# Substitutions in a minibinder against a molybdopterin synthase sulfur carrier subunit

The target was the molybdopterin synthase sulfur carrier subunit from *Subtercola*.

Target sequence: MDARSQAVTEGADGRSRVGVRVRYFAAAKAAAGVAEEVCEVGDGSTIDALLGEAGLGGHPVLGRSTFLVNGVATTDRAHLLRDADQLDVLPPFAGG

Starting binder: PSRLEMLKFNLGAVKFMLAVARGEHPSFKGMYKAFDDPESQALMASIAKKVKKKVGGKEISDEEMYDMMIKEFEKEIKKAQ

Folding the sequences together gives this model.
Amino acid sequence: MDARSQAVTEGADGRSRVGVRVRYFAAAKAAAGVAEEVCEVGDGSTIDALLGEAGLGGHPVLGRSTFLVNGVATTDRAHLLRDADQLDVLPPFAGG
Amino acid sequence: PSRLEMLKFNLGAVKFMLAVARGEHPSFKGMYKAFDDPESQALMASIAKKVKKKVGGKEISDEEMYDMMIKEFEKEIKKAQ
Repeated sequence: MDARSQAVTEGADGRSRVGVRVRYFAAAKAAAGVAEEVCEVGDGSTIDALLGEAGLGGHPVLGRSTFLVNGVATTDRAHLLRDADQLDVLPPFAGG
Repeated sequence: PSRLEMLKFNLGAVKFMLAVARGEHPSFKGMYKAFDDPESQALMASIAKKVKKKVGGKEISDEEMYDMMIKEFEKEIKKAQ
């Protein structure tokens, strides 16, 4: 009978938290320490906000990364994310 | 996969990256292995090294880098045929 174990998690603005599936490739995987994870963010969070939540805000490897949102490439870190979105983080090719 | 198949696959990935460097929003059609597969990464590094050797340390844009890599891939494909 622990009601706290079922408590709804809300963001700072009271919005619902959503799960974004994230995959990290190459140097981004090394920076994140995992190949993939589900990041919990507020609905409509940006890619930039998600990376900050993941502890990767300002990481040099991510400065020139390409992102796939549901398979479509973007470099715009202001792109908005929704529940169950798939985010892929593709750093630049090493040495190139 | 054969060397020819590896070359053609990774050429596609470089063309994707060139489109991104040009400000386009290409769809990614199952090419994620090029960014994480060790054999593909080694091939990519080999091609990038040839381009760096040709430019002699001169700084070039991402667009120019990828364009030159495509030309190197095309040369390697001809050799493998």

All structures and outcomes below were computed rather than measured, and real binding may differ.

## Round 1: M17L/D36M

For binding to the target, M17L/D36M was predicted to be harmful. In the starting design, Met17 of helix 1 lay against target Phe93, while the binder's loop residue Asp36 formed a salt bridge with target Lys29 and a hydrogen bond to the Ala26 backbone. Methionine could replace neither polar interaction, a possible reason why the variant could not be placed reliably.

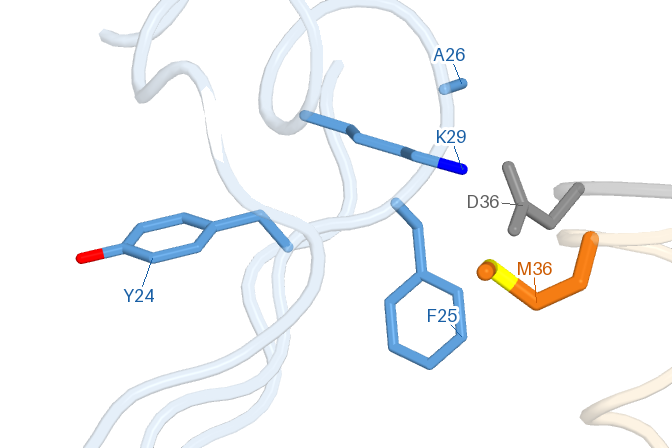
D36M is shown near target Phe25, Ala26 and Lys29, with the old side chain gray, the new one orange and target residues blue. Throughout, dashed lines are the polar contacts of just the one model drawn; the text goes by what most predictions agree on, which may be fewer bonds.

## Round 2: D36W/Y66I

With D36W/Y66I, modelled binding deteriorated against the incumbent, still the starting design. Tryptophan removed the charge facing target Lys29, and isoleucine replaced a helix 3 tyrosine that grazed target Phe93. The binding mode became uncertain, and either substitution could have been responsible.

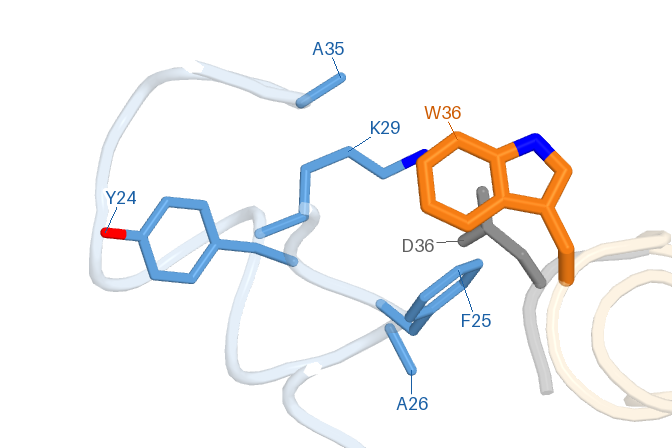
D36W is overlaid on the earlier pose near target Phe25, Ala26 and Lys29.

## Round 3: H25I/Q41I

Predicted affinity after H25I/Q41I stood far below the incumbent's, and no dependable complex emerged. The binder's loop residue His25 had hydrogen-bonded to the backbone of target Ala73, which an isoleucine side chain cannot do. Gln41, in helix 2, had only brushed target Ala26.

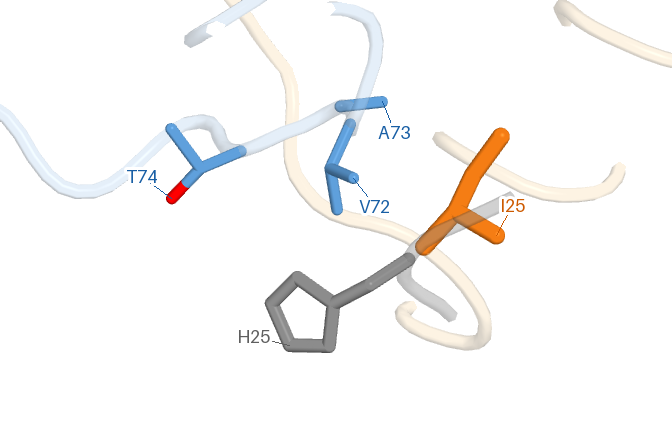
H25I is overlaid on the earlier pose beside target Val72, Ala73 and Thr74.

## Round 4: H25Q/F28T

The computed outcome of H25Q/F28T was strongly positive for binding, and this variant became the incumbent. Gln25 preserved the hydrogen bond to target Ala73 and also packed against that residue. Thr28 still met target Leu68, although the backbone hydrogen bond to Gly71 disappeared.

In helix 1, Val14, Met17 and Val20 gained contacts with target Phe93, Thr66 and Ala73, respectively, while Phe16 left Ala73 and Leu90. The benefit may have come from this repacking, but could not be assigned to one substitution.

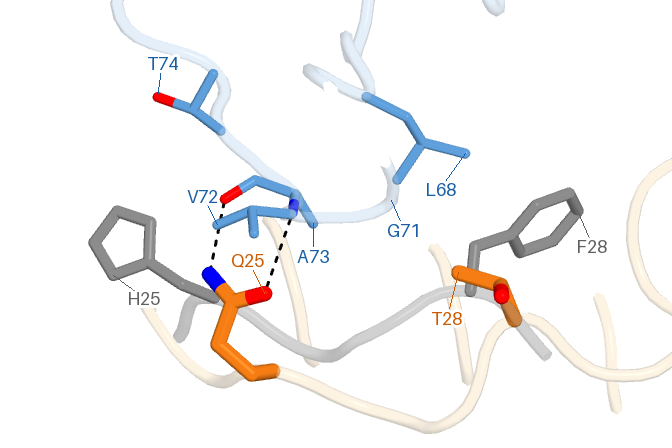
H25Q/F28T is shown with target Leu68, Gly71 and Ala73.

## Round 5: A48I/K52L

A48I/K52L was predicted to be unfavorable. In helix 2, Ile48 reached target Phe93, whereas alanine had only skimmed Ala94 and Gly95. Leu52, however, lost the contact that lysine had made with target Gly95. Added hydrophobic bulk near the target's tail thus seemed insufficient in itself.

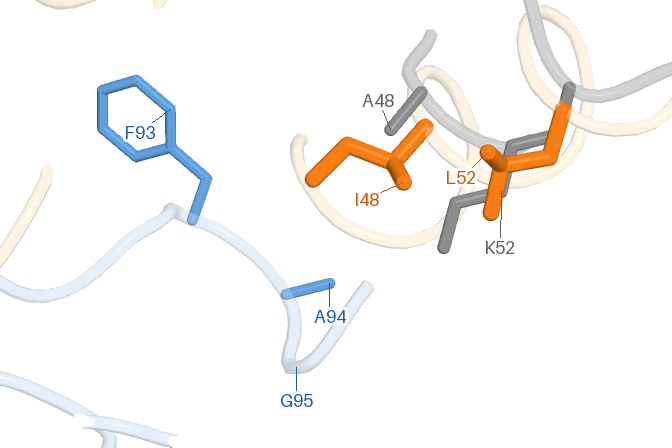
A48I/K52L is shown beside target Phe93, Ala94 and Gly95.

## Round 6: T28A

T28A was harmful to predicted binding. Ala28 still touched target Leu68, but the binder's Gln25 no longer packed against target Ala73. The smaller side chain may have supported this loop less well.

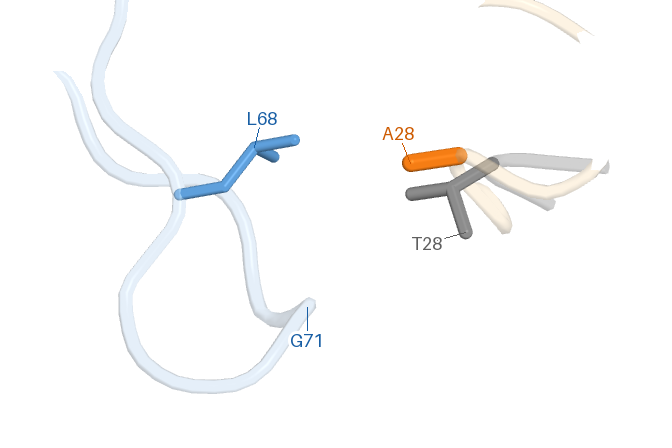
T28A is shown with target Leu68 and Gly71.

## Round 7: S40Y

With S40Y, modelled binding improved, giving a new incumbent. Neither serine nor tyrosine at this helix 2 position made lasting contact with the target. Elsewhere, binder Ala13 and Ala34 came to rest on target Phe93, while Gln25 lost its packing on Ala73. The effect was presumably indirect, perhaps arising from packing within the binder.

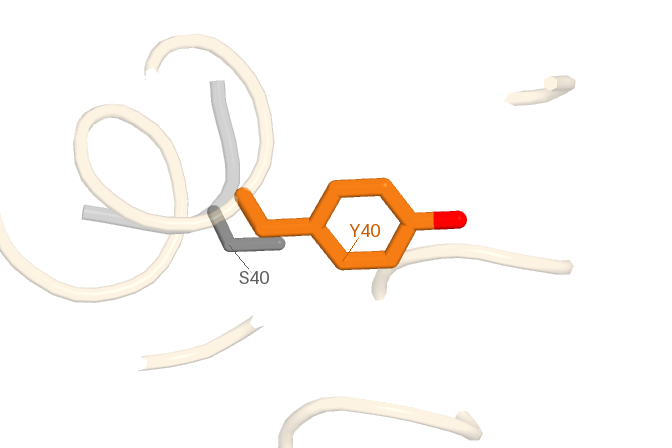
S40Y is shown with no target residue close enough to draw.

## Round 8: Q25L/K52G

Expected affinity after Q25L/K52G fell far below the incumbent's, and the binder's placement became unreliable. Leucine could not reproduce the hydrogen bond from Gln25 to target Ala73. Lys52 had no persistent target contact by this stage, but glycine may have destabilized helix 2.

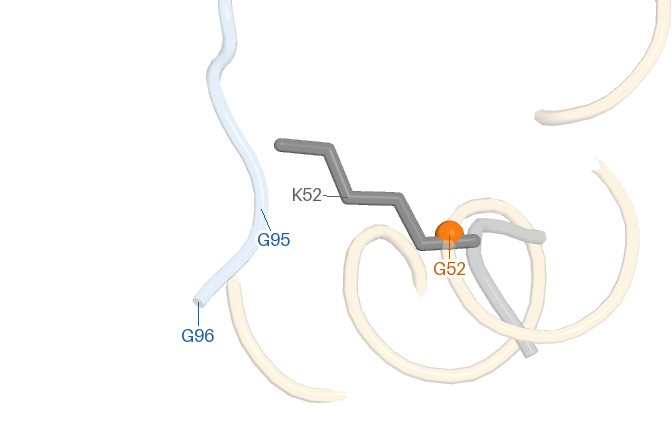
K52G is overlaid on the earlier pose near target Gly95 and Gly96.

## Round 9: T28F/M31S

T28F/M31S gave a positive computed outcome for binding and was carried forward. The restored Phe28 packed on target Leu68 and recovered the backbone hydrogen bond to Gly71. Ser31 gave up methionine's marginal contacts with target Leu68 and Leu90.

Target Ala73 changed partners, releasing binder Val20 and the Gln25 hydrogen bond while gaining packing from Phe16 and Pro26 and a backbone hydrogen bond with Pro26. Main-chain pairing plausibly helped, although neither substitution was tested alone.

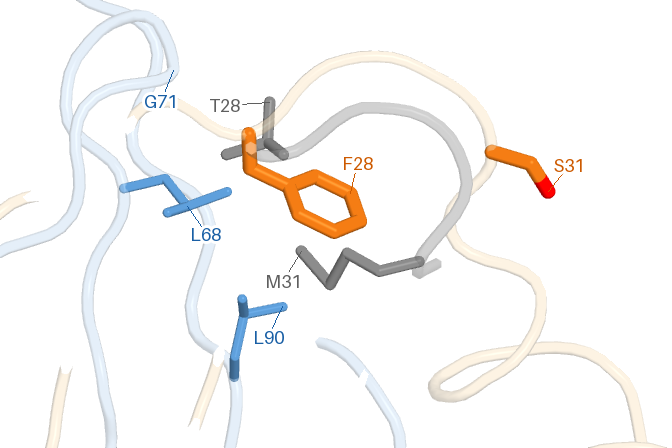
T28F/M31S is shown with target Leu68, Gly71 and Leu90.

## Round 10: Y32W/M65L

Y32W/M65L was predicted to be highly unfavorable. In the incumbent, the binder's loop residue Tyr32 lay against target Phe25, Leu68, Asp88 and Leu90 and hydrogen-bonded to Asp88. Tryptophan kept the hydrophobic partners but lost Asp88, and binder Phe28 came away from Leu68. In helix 3, Leu65 merely grazed target Phe93, whereas methionine had packed on Ala94. Any of these losses could have contributed.

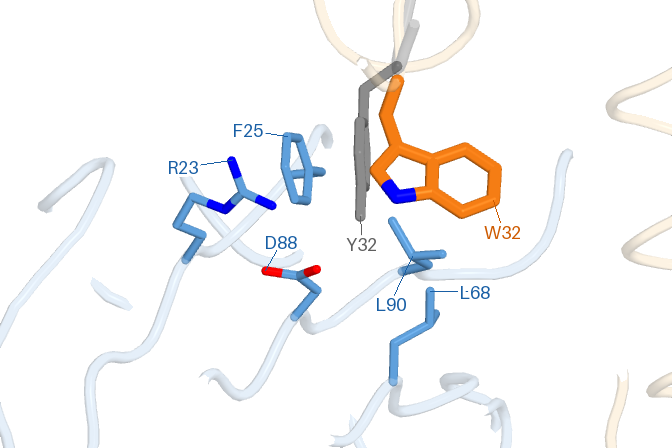
Y32W is shown among target Phe25, Leu68, Asp88 and Leu90.

## Round 11: A13R/S27M

For binding to the target, A13R/S27M was computed to be very harmful, leaving no trustworthy arrangement of the chains. Ala13 of helix 1 had sat against target Phe93, where a long, charged arginine may not have fitted. The binder's loop residue Ser27 had only lightly touched target Gly71 and Val72.

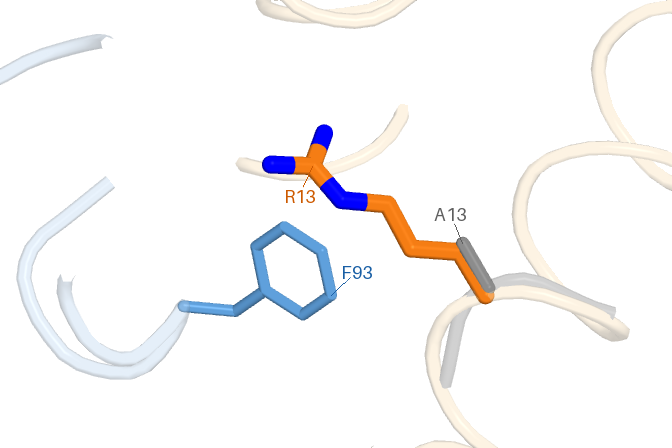
A13R is overlaid on the earlier pose beside target Phe93.

## Round 12: R3K/Y32R

Modelled binding deteriorated with R3K/Y32R. Binder position 3 made no stable target contact with either side chain. Arg32 retained only target Phe25 of tyrosine's partners and brought a positive charge near target Arg23, suggesting repulsion as well as poorer packing. Binder Met17 also left target Thr66, and Tyr66 lost its hydrogen bond to the Phe93 backbone.

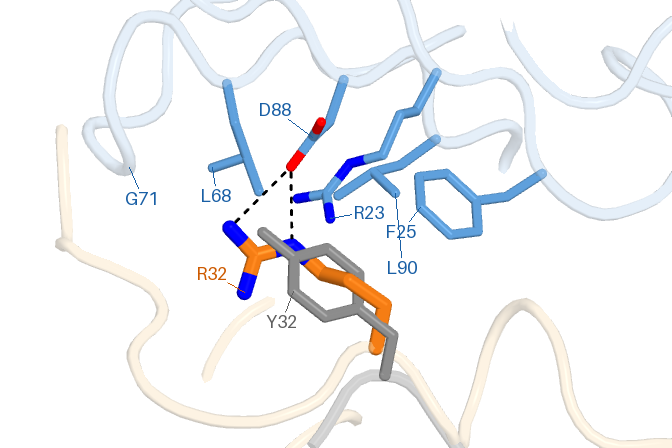
Y32R is shown with target Arg23, Phe25 and Asp88.

## Round 13: Y32F/Y66W

Predicted affinity after Y32F/Y66W stood far below the incumbent's. Phe32 packed on target Arg23, Phe25, Leu68 and Leu90 but could not hydrogen-bond to Asp88. Trp66 likewise stayed on target Phe93 without bonding to its backbone. In helix 1, Ala13 and Val14 lost target Phe93, and Met17 lost Thr66. Aromatic rings apparently did not suffice, although the roles of the two tyrosine hydroxyls were not separated.

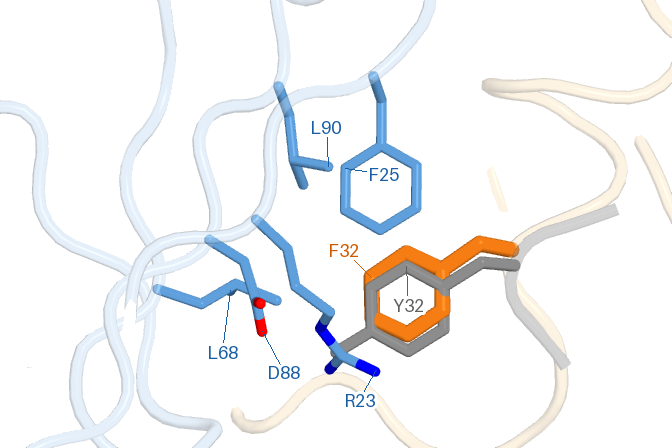
Y32F is shown among target Arg23, Phe25, Leu68, Asp88 and Leu90.

## Round 14: F28M/F35L

The computed outcome of F28M/F35L was strongly negative for binding. Met28 preserved the contacts with target Leu68 and Gly71. In the same loop, Leu35 kept target Phe25 and Phe93 but lost Leu90 and the backbone hydrogen bond to Ala26. Binder Tyr32 gained target Arg23, while Met17 and Ala34 lost Thr66 and Phe93, respectively. The pattern suggested, without proving, that leucine underfilled the site.

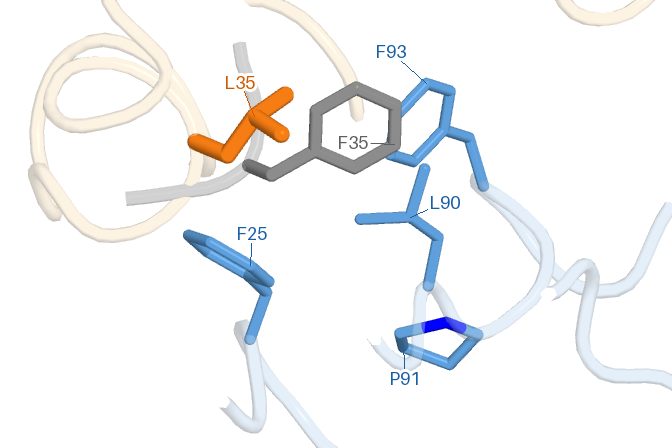
F35L is shown with target Phe25, Leu90 and Phe93.

## Round 15: Q41T/M69V

Q41T/M69V was predicted to be very unfavorable, with no well-defined complex. Binder Gln41 and Met69 had only skimmed target Ala26 and Phe93, respectively, so the contacts did not explain the result. The β-branched replacements may have suited helices 2 and 3 poorly.

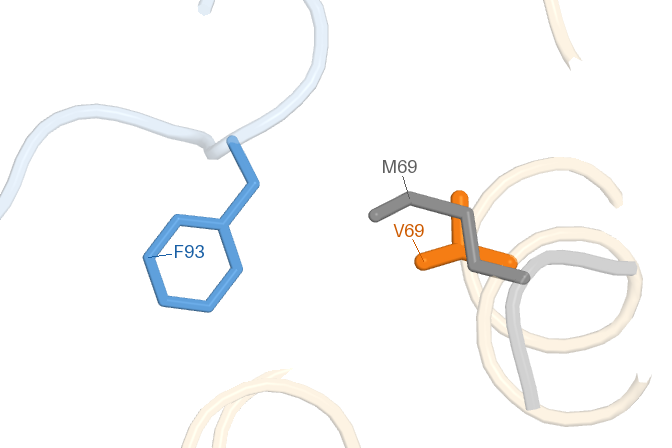
M69V is overlaid on the earlier pose near target Phe93.

## Round 16: S27N

S27N was essentially inconsequential for predicted binding, and the incumbent was retained. Like serine, asparagine only brushed target Gly71 and Val72, consistent with a peripheral position that tolerated either small polar residue.

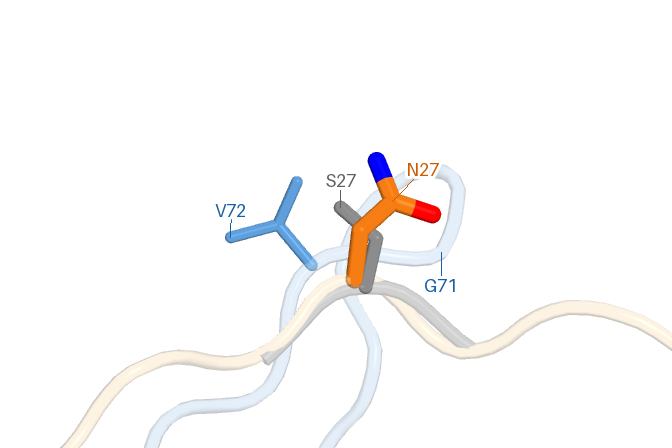
S27N is shown beside target Gly71 and Val72.

## The final design and the target's preferences

The best design came from round 9 and carried H25Q/M31S/S40Y, with position 28 returned to phenylalanine. Its interface was modelled with confidence, and its predicted binding far exceeded that of the starting design.

Final binder: PSRLEMLKFNLGAVKFMLAVARGEQPSFKGSYKAFDDPEYQALMASIAKKVKKKVGGKEISDEEMYDMMIKEFEKEIKKAQ

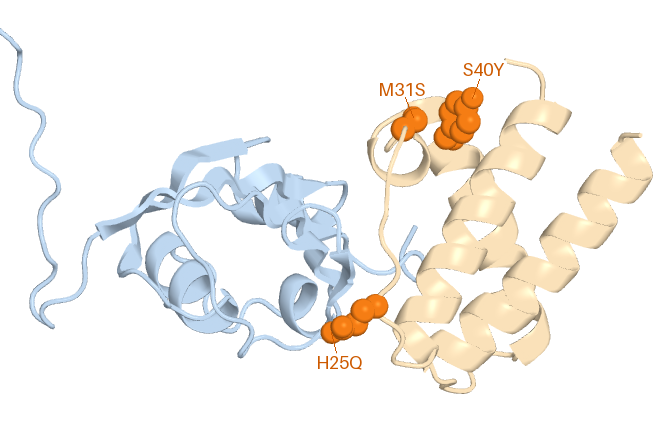
The final complex is shown with the target pale blue, the binder pale orange and side chains that differ from the start as orange spheres.

Although most substitutions were tested in pairs, the predictions favored a hydrophobic interface secured by specific polar contacts. Target Phe93 was surrounded by binder Ala13, Val14, Met17, Ala34, Phe35, Met44 and Tyr66. The target's strand surface at Phe25, Leu68 and Leu90 suited the aromatic Phe16, Phe28, Tyr32 and Phe35, while Met17 and Val20 covered Thr66.

Tyrosine was preferred at binder positions 32 and 66, where it bonded to target Asp88 and the Phe93 backbone. Acidic residues at 36 and 62 complemented target Lys29 and Arg64, and the main chain at 26, 28 and 35 paired with target Ala73, Gly71 and Ala26. Position 25 fared best with a polar residue, even though Gln25 ultimately lost its hydrogen bond, and Tyr40 helped without a steady target contact.

The predictions argued against variants with aliphatic residues at binder position 25, hydrophobic replacements for Asp36, arginine at 13 or 32, alanine at 28, or leucine at 35. Above all, they favored keeping the aromatic packing together with the hydrogen bonds that accompanied it.